The target is a YlxR domain-containing protein from Bacillota.

Target sequence: MKKIPMRMCVVTRERYPKMELLRIVKTSDGIVVDKTGKVNGHGCYIKRDIEVLNKARKNKILNRIFECDIDESIYEEIEKNID

Starting antibody Fv, each chain numbered sequentially: VH: EVQLVESGGGLVQPGGSLRLSCAASGFDFDFNFMNWVRQAPGKGLEWVGEIKTKLTSYTTHYAESVKGRFTISRDDSKNSLYLQMNSLKTEDTAVYYCARFGLEVIGSSGVTWVFDPWGQGTTVTVSS VL: DIVMTQTPLSLSVTPGQPASISCKSSQSLKHYTGINFLNWVLQKPGQSPQRLIYEATRRSSGVPDRFSGSGSGTDFTLKISRVEAEDVGVYYCMQILEPATFGQGTKLEIK

Structure prediction before any mutation:
């Protein structure tokens, strides 16, 4: 059986091919967008979609996942990485 | 206040049809998955099906026991959820609940994933 | 489908005594974000179900602190430190990681 690497978007609660998602990681030095897939830390995935990002912002989803306030610069960085 | 109210239950003969409604208020309806859950007299809870959101293409999933006979739909402009039940069987006799799956705000600092609230239920009786 | 198994299926408890209900899932309920997507639900006689515990361990608003949830992954427990008459009803564990599935229920009675 072939497995396509799938992850759940924390906003939509759907599974997508990993390449359709952005990984966001809380590290000891802060929250980053993990472009390599190799950043160590507590991570989650968000679909590369502006409406998904807007719902994440409105509903404070990342605040719950990472248990901290989310600086606006993080949302701006995520937006830059949406195709 | 977050609220779900079911309606449309009643007595119907085997082979008949019935349409249930669920009116939602007090939350961002179009962001939340909606579910139907039923409970036969004296039995446990049984998931019937779900309908997702516009962001997830309104996909539906059903329990095997109702697949092909029941159809879930929603109207986000009316904050309403529906269950069309066709080819009803005596085994479909139950209280039918609608329930939300989505996010809830917890205090000033966060949100969580919940299967809540539940409506008060509407009773469907299928008998000759 | 994720199968949820509760034990015991019924409890008869003297008021003031503790009660404990076990719930096991056929697959881990731990989301990759670290959150356990397990709820405990109480259905009191003649009422619709009500959420008691979410994320395996967190009490819903208005739930007395005598209720506590514990566990992670596949093994979860609901405890009532001192059972009161108002606690009678059927307790369900349920998973919400995938389309919802329920345990069989545990009926709590006062003896």
């Amino acid at each position: 059986m072939k497995k396509i690497p799938m992850r759940m978007c924390v906003v939509t609660r759907e599974r997508y091919p990993k390449m359709e998602l952005l990984r966001i990681v809380k590290t000891s030095d802060g929250i980053v967008v993990d472009k390599t897939g190799k950043v160590n830390g507590h991570g989650c995935y968000i679909k590369r979609d502006i409406e998904v990002l807007n719902k994440a912002r409105k509903n404070k989803i990342l605040n719950r996942i990472f248990e901290c306030d989310i600086d606006e610069s993080i949302y701006e960085e995520i937006e830059k990485n949406i195709d | 206040e977050v609220q779900l109210v079911e309606s449309g239950g009643g007595l119907v003969q085997p082979g008949g049809s019935l349409r249930l409604s669920c009116a939602a208020s007090g939350f961002d309806f179009d962001f939340n998955f909606m579910n139907w859950v039923r409970q036969a007299p004296g039995k446990g809870l049984e998931w019937v099906g779900e309908i997702k959101t516009k962001l997830t293409s309104y996909t539906t999933h059903y329990a095997e026991s109702v697949k092909g006979r029941f159809t879930i739909s929603r109207d986000d402009s009316k904050n309403s959820l529906y269950l069309q039940m066709n080819s009803l069987k005596t085994e479909d006799t139950a209280v039918y609940y609608c329930a939300r799956f989505g996010l809830e705000v917890i205090g000033s600092s966060g949100v969580t994933w919940v299967f809540d609230p539940w409506g008060q239920g509407t009773t469907v009786t299928v008998s000759s | 489908d994720i199968v949820m198994t509760q034990t015991p299926l019924s409890l008869s408890v003297t008021p003031g005594q503790p009660a404990s209900i076990s719930c096991k899932s056929s697959q881990s309920l731990k989301h990759y974000t670290g959150i356990n997507f397990l709820n405990w639900v109480l259905q009191k006689p003649g009422q619709s179900p009500q959420r008691l515990i979410y994320e395996a361990t967190r009490r819903s608003s208005g739930v007395p602190d005598r209720f506590s949830g514990s566990g992670s992954g596949t093994d979860f427990t609901l405890k009532i430190s001192r059972v009161e008459a108002e606690d009678v009803g059927v307790y369900y564990c349920m998973q919400i990681l995938e389309p919802a599935t329920f345990g069989q229920g545990t009926k709590l009675e006062i003896k």

Every structure and binding verdict here comes from computation rather than experiment.

## Variant 1

Q: Should I worry that heavy-chain Phe31→Leu + light-chain Glu98→Val might wreck binding?

A: Yes, binding is predicted to worsen, so the starting design remains the incumbent, the best so far. Heavy-chain Phe31 rests against target Val11, Lys55 and Asn59, while light-chain Glu98 forms a salt bridge with target Arg15. Leucine offers less surface and valine has no charge, so either could be costly. The variant cannot be placed reliably on the target, leaving its contacts unknown.

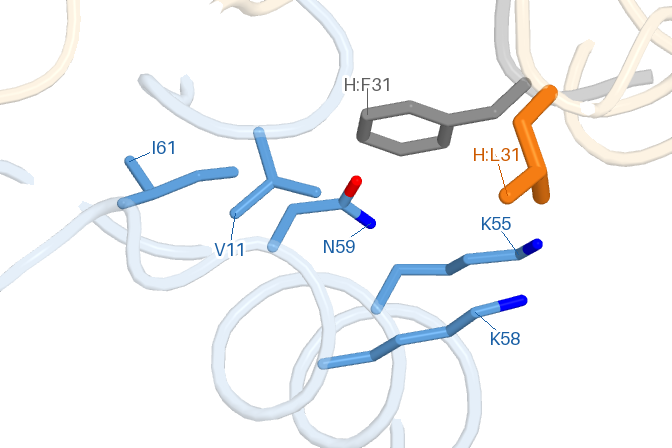
Heavy-chain Phe31→Leu overlaid on the earlier pose, with the old side chain gray, the new one orange, and target Val11, Lys55 and Asn59 blue. Each close-up shows one of several predicted models, with close polar atoms joined by dashes; the text counts only contacts that most of the models share.

## Variant 2

Q: Can the light-chain Tyr32→Glu variant out-bind the incumbent?

A: No, it is predicted to tie, and the incumbent stays. In CDR-L1, tyrosine hydrogen-bonds to the backbone of target Met8 and Tyr45 and lies against Cys44 and Tyr45. Glutamate trades these contacts for a salt bridge with target Arg15, while heavy-chain Leu103 loses touch with target Asn59. Gain and losses may roughly cancel.

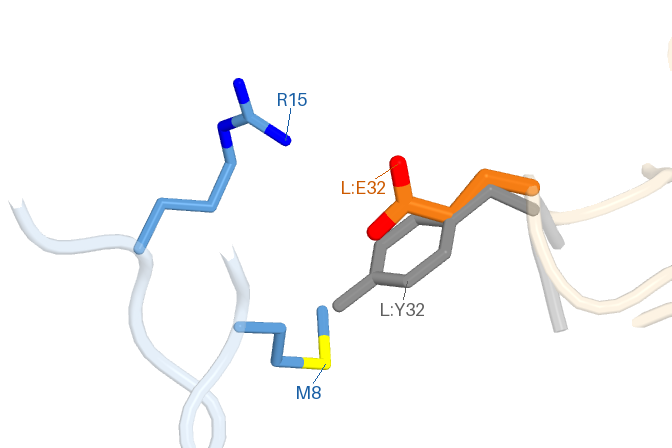
Light-chain Tyr32→Glu near target Met8 and Arg15, with the old binder overlaid on the new pose.

## Variant 3

Q: Would heavy-chain Val111→Ser make a stronger or a weaker candidate for binding?

A: Far stronger, by prediction, and it becomes the incumbent. In CDR-H3, valine leans on target Lys60 and hydrogen-bonds through its backbone to Arg64. Serine instead bonds to the backbone of target Asn59, which loses its contact with heavy-chain Phe31. A small hydroxyl-bearing side chain probably suits this spot because it can pair with target backbone, as valine's cannot.

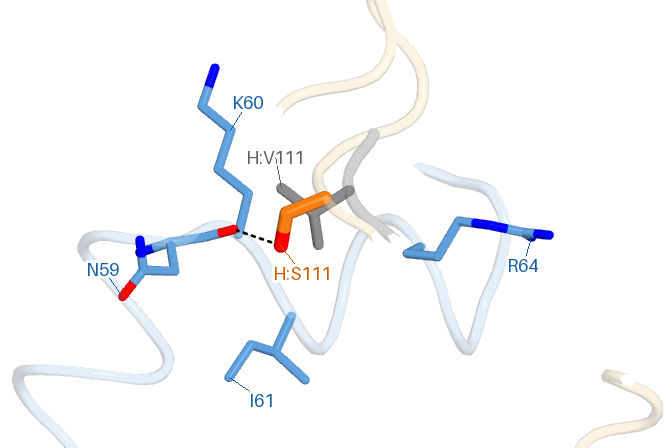
Heavy-chain Val111→Ser with target Asn59, Lys60, Ile61 and Arg64.

## Variant 4

Q: I'm worried light-chain Tyr32→Glu + Phe37→Trp might wreck binding. Should I be?

A: No, the pair is predicted to enhance it, and both are carried forward. Tyr32 touches target Gly43 and Cys44 and bonds to the backbone of Tyr45. Glutamate instead makes a salt bridge with target Arg23 and hydrogen bonds with His42 and Gly43. Either ring at position 37 only grazes target Arg13.

Elsewhere, heavy-chain His61 and Ile106 gain contact with target Glu14 and Arg64 respectively, though heavy-chain Glu50 nears the like-charged Glu14. The new polar network may help, but neither substitution can be credited alone.

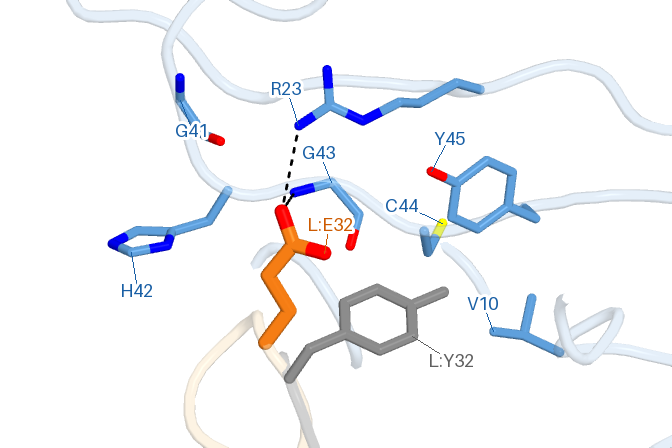
Light-chain Tyr32→Glu with target Arg23, His42, Gly43, Cys44 and Tyr45.

## Variant 5

Q: Can heavy-chain Ser109→Arg beat the incumbent?

A: No, the computed result is a tie, so serine stays. With either residue, this CDR-H3 position shares a backbone-to-backbone hydrogen bond with target Arg64. That bond needs no particular side chain, and the added positive charge finds no partner.

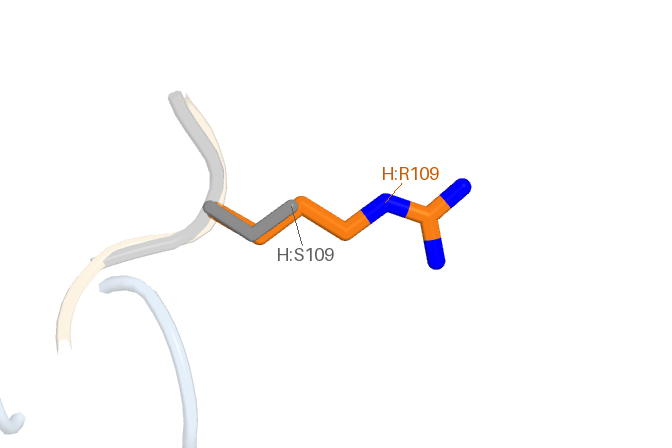
Heavy-chain Ser109→Arg, with no target residue close enough to draw.

## Variant 6

Q: Would heavy-chain Ser109→Leu strengthen or weaken binding?

A: Neither; predicted binding is equivalent, and the incumbent stands. The main-chain bond to target Arg64 persists, and leucine's hydrophobic side chain picks up no contact. Heavy-chain Thr56 now touches target Glu14, with no evident benefit.

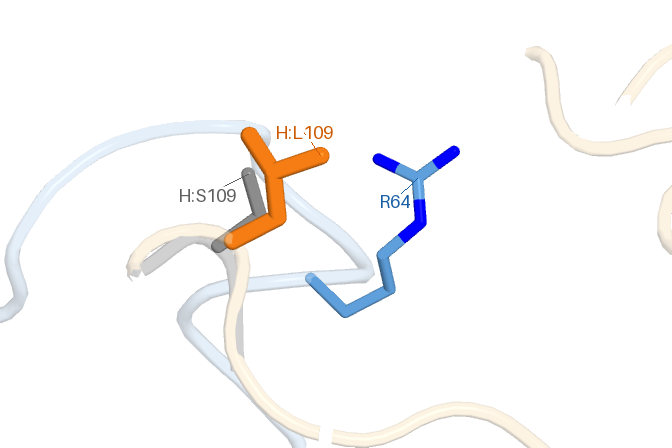
Heavy-chain Ser109→Leu beside target Arg64.

## Variant 7

Q: Should I fear for binding with heavy-chain Trp113→Glu + light-chain Ile35→Met?

A: Yes, it is predicted to worsen sharply, and the pair is dropped. Trp113 in CDR-H3 lies against target Val11 and Arg13 and hydrogen-bonds to the backbone of Val10. Glutamate retains only Arg13, adding a salt bridge to it. In CDR-L1, Ile35 contacts target Arg64 and Ile65, whereas methionine finds no lasting partner. The pose also changes. A charge pair apparently cannot make up for the lost packing, though the blame cannot be divided between the substitutions.

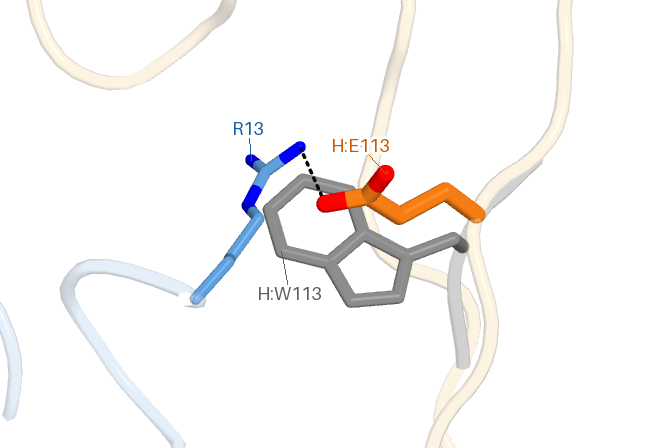
Heavy-chain Trp113→Glu beside target Arg13, with the old binder overlaid on the new pose.

## Variant 8

Q: Can the heavy-chain Leu55→Gln variant out-bind the incumbent?

A: No, it is predicted to fall far short, so leucine stays. This CDR-H2 residue nestles against target Thr12, Glu51 and Val52, while glutamine only brushes Glu51 and Lys55. The patch seems to favor a branched nonpolar side chain despite the nearby charges. The losses extend to CDR-H3: heavy-chain Ile106 and Thr112 let go of target Arg64, and heavy-chain Ser111 loses its backbone-to-backbone bond with target Asn59.

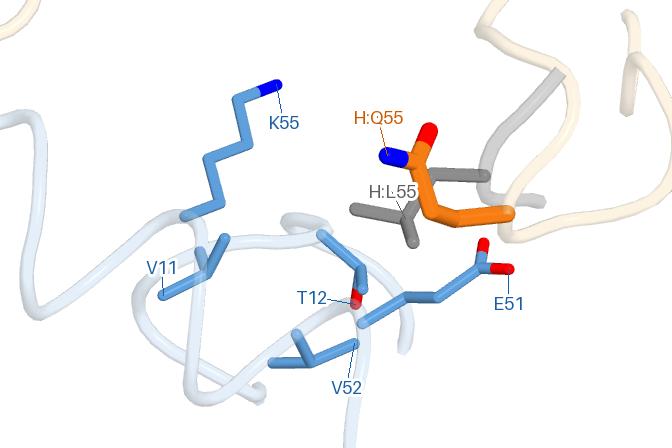
Heavy-chain Leu55→Gln with target Thr12, Glu51, Val52 and Lys55.

## Variant 9

Q: Would heavy-chain Lys52→Asn + Trp113→Asp make a stronger or a weaker candidate?

A: Far weaker, the prediction says, and neither is kept. Lys52 in CDR-H2 forms a salt bridge with target Glu14 and bonds to the backbone of Thr12 and Arg13. The shorter, neutral asparagine manages hydrogen bonds to Thr12 and Glu14 but no charge pair. Aspartate at 113 pairs with target Arg13 but gives up tryptophan's packing and its bond to Val10.

Heavy-chain Leu55 and Ser111 also lose contacts with target Thr12 and Asn59 respectively. Both variants with an acid at 113 fare badly, suggesting that the large ring matters, although each carries a second substitution.

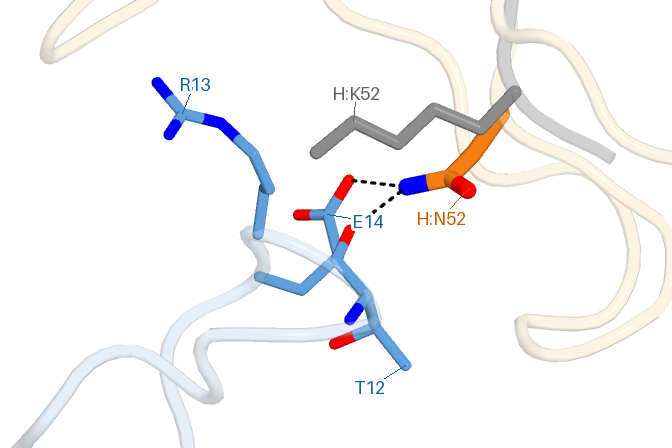
Heavy-chain Lys52→Asn with target Thr12, Arg13 and Glu14.

## Variant 10

Q: I'm worried heavy-chain Phe31→Glu might wreck binding. Should I be?

A: No, binding is predicted to improve, and this variant becomes the incumbent. By now Phe31 in CDR-H1 offers only a hydrogen bond from its backbone to target Lys55, its ring having lost its original contacts. Glutamate keeps that bond and adds a salt bridge to the same lysine. The gain probably comes from replacing an idle ring with a complementary charge.

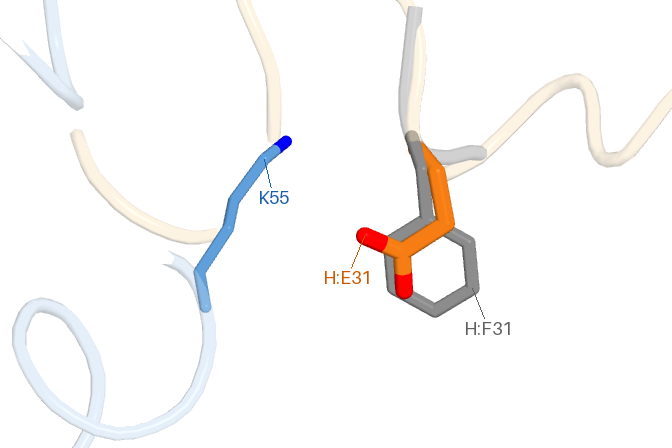
Heavy-chain Phe31→Glu beside target Lys55.

## Variant 11

Q: Can heavy-chain Ile106→Leu outdo the incumbent?

A: No, modelled binding is about level, so isoleucine remains. In CDR-H3 it presses against target Arg64, which leucine only skims. The two are equal in size and similarly hydrophobic, and this contact appears to tolerate loosening.

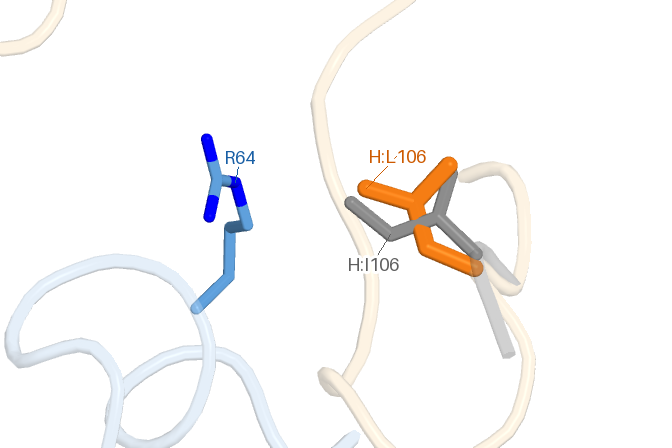
Heavy-chain Ile106→Leu beside target Arg64.

## Variant 12

Q: Would light-chain Glu32→Tyr give a stronger or a weaker binder?

A: Neither; it is predicted to be equivalent, and glutamate stays. Tyrosine touches target Gly43 but forfeits the salt bridge with Arg23 and the hydrogen bonds with His42 and Gly43. Light-chain His31 and Thr33 each lose some packing, and heavy-chain Trp113 loses its bond to target Val10. These losses do not explain a tie, which cautions against crediting Glu32 alone for variant 4.

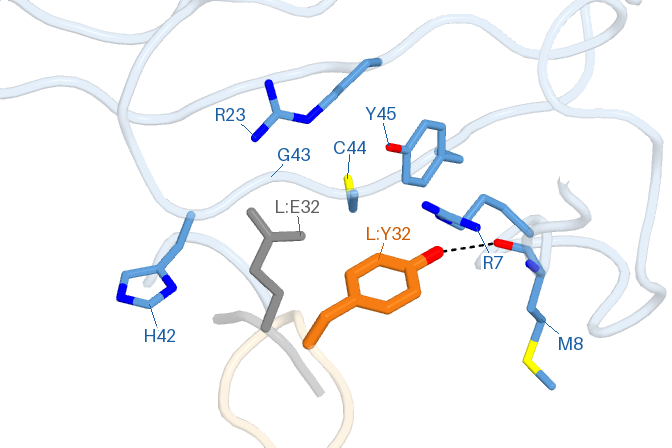
Light-chain Glu32→Tyr with target Arg23, His42, Gly43 and Cys44.

## Variant 13

Q: Should I worry about losing binding with heavy-chain Ser109→Lys?

A: No, it is predicted to leave binding alone, and the incumbent holds. Lysine preserves serine's main-chain bond with target Arg64 and adds nothing further. As with arginine, the positive side chain seems to play no part in the interface.

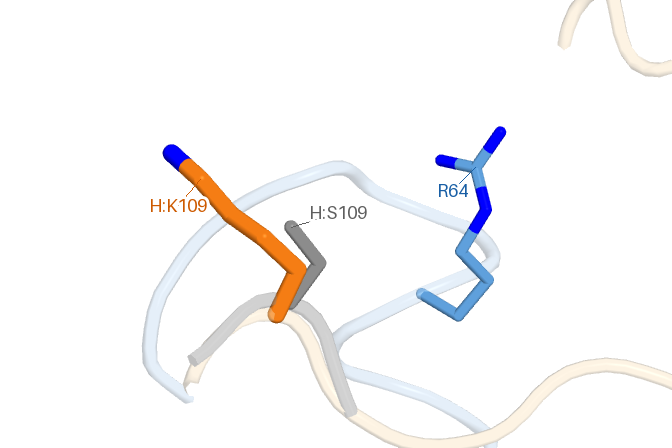
Heavy-chain Ser109→Lys beside target Arg64.

## Variant 14

Q: Can the light-chain Thr33→Val variant out-bind the incumbent?

A: No, a tie is predicted, so threonine is retained. Both fit against target His42, Gly43, Ile65 and Phe66, but valine lacks the hydroxyl that bonds to the backbone of Ile65. Their shared branched shape may matter more at this CDR-L1 position than the hydrogen bond.

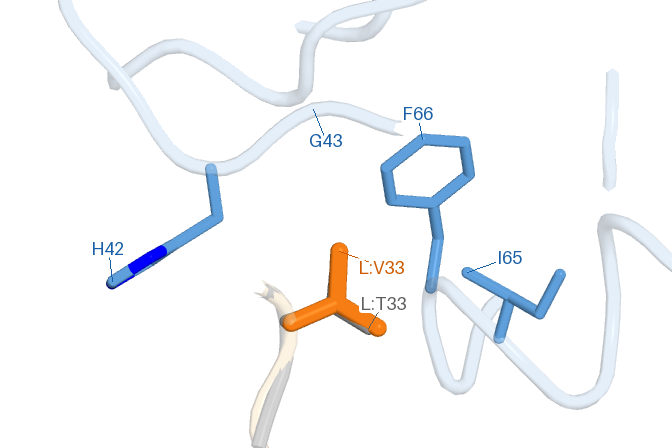
Light-chain Thr33→Val with target His42, Gly43, Ile65 and Phe66.

## Variant 15

Q: Would light-chain Arg58→Tyr make a stronger or a weaker candidate?

A: Neither; computed binding is about the same, and arginine stays. In CDR-L2 it sits near the likewise positive target Arg64. Tyrosine removes that potential repulsion but hardly reaches target Arg64 or Glu67, and heavy-chain Trp113 loses its bond to target Val10. The repulsion may be mild, or its relief offset.

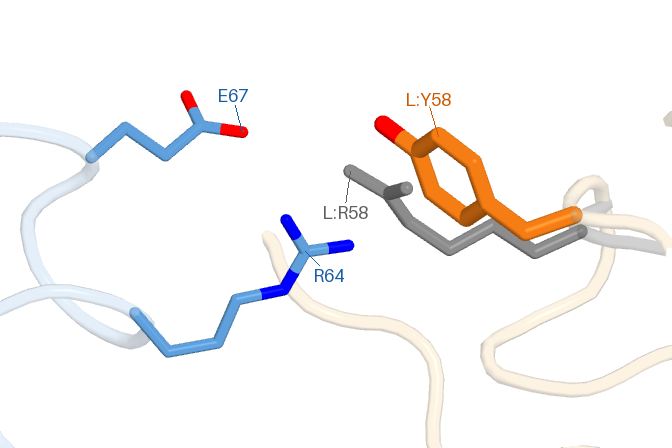
Light-chain Arg58→Tyr with target Arg64 and Glu67.

## Variant 16

Q: Is there reason to fear that heavy-chain Ser109→Gln might spoil binding?

A: No, predicted binding is essentially unchanged, and serine remains. Glutamine makes only glancing contact with target Asn63 and Arg64, and the main-chain bond to Arg64 disappears. Even that bond therefore seems dispensable.

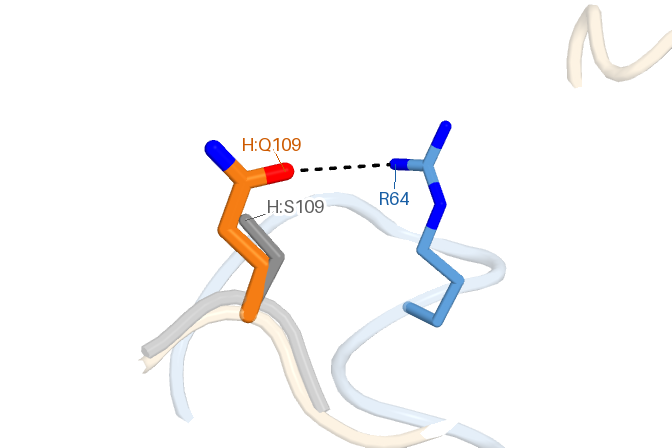
Heavy-chain Ser109→Gln beside target Arg64.

## What the target wants

The best design is variant 10, predicted to bind far better than the start. It carries heavy-chain Phe31→Glu + Val111→Ser and light-chain Tyr32→Glu + Phe37→Trp.

Final sequence: VH: EVQLVESGGGLVQPGGSLRLSCAASGFDFDENFMNWVRQAPGKGLEWVGEIKTKLTSYTTHYAESVKGRFTISRDDSKNSLYLQMNSLKTEDTAVYYCARFGLEVIGSSGSTWVFDPWGQGTTVTVSS VL: DIVMTQTPLSLSVTPGQPASISCKSSQSLKHETGINWLNWVLQKPGQSPQRLIYEATRRSSGVPDRFSGSGSGTDFTLKISRVEAEDVGVYYCMQILEPATFGQGTKLEIK

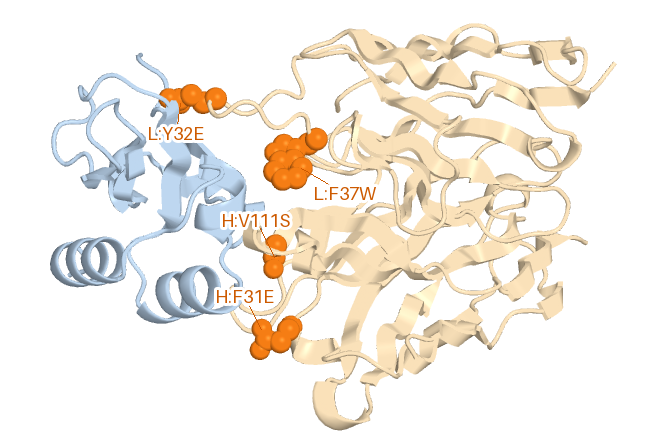
The whole final complex, with the target pale blue, the binder pale orange, and side chains that differ from the start as orange spheres.

The predictions favor a hydrophobic residue at heavy-chain 55 against target Thr12, Glu51 and Val52, a small hydrogen-bonding one at heavy-chain 111 beside target Asn59, and an acid at heavy-chain 31 facing target Lys55. Single substitutions support each choice.

Paired substitutions suggest, less firmly, keeping heavy-chain Trp113 as a large aromatic against target Val11 and Arg13, heavy-chain Lys52 as a positive partner for target Glu14, and light-chain Ile35 as a nonpolar contact for target Arg64 and Ile65. Light-chain Glu32 and Trp37 are favored together. Heavy-chain 106 and 109 and light-chain 33 and 58 tolerate the replacements tried, without gain.

The predictions argue against putting a polar side chain at heavy-chain 55, or trading the well-packed heavy-chain Trp113 for a salt bridge. Adding charge looks most useful where the existing side chain is idle and an opposite charge lies within reach.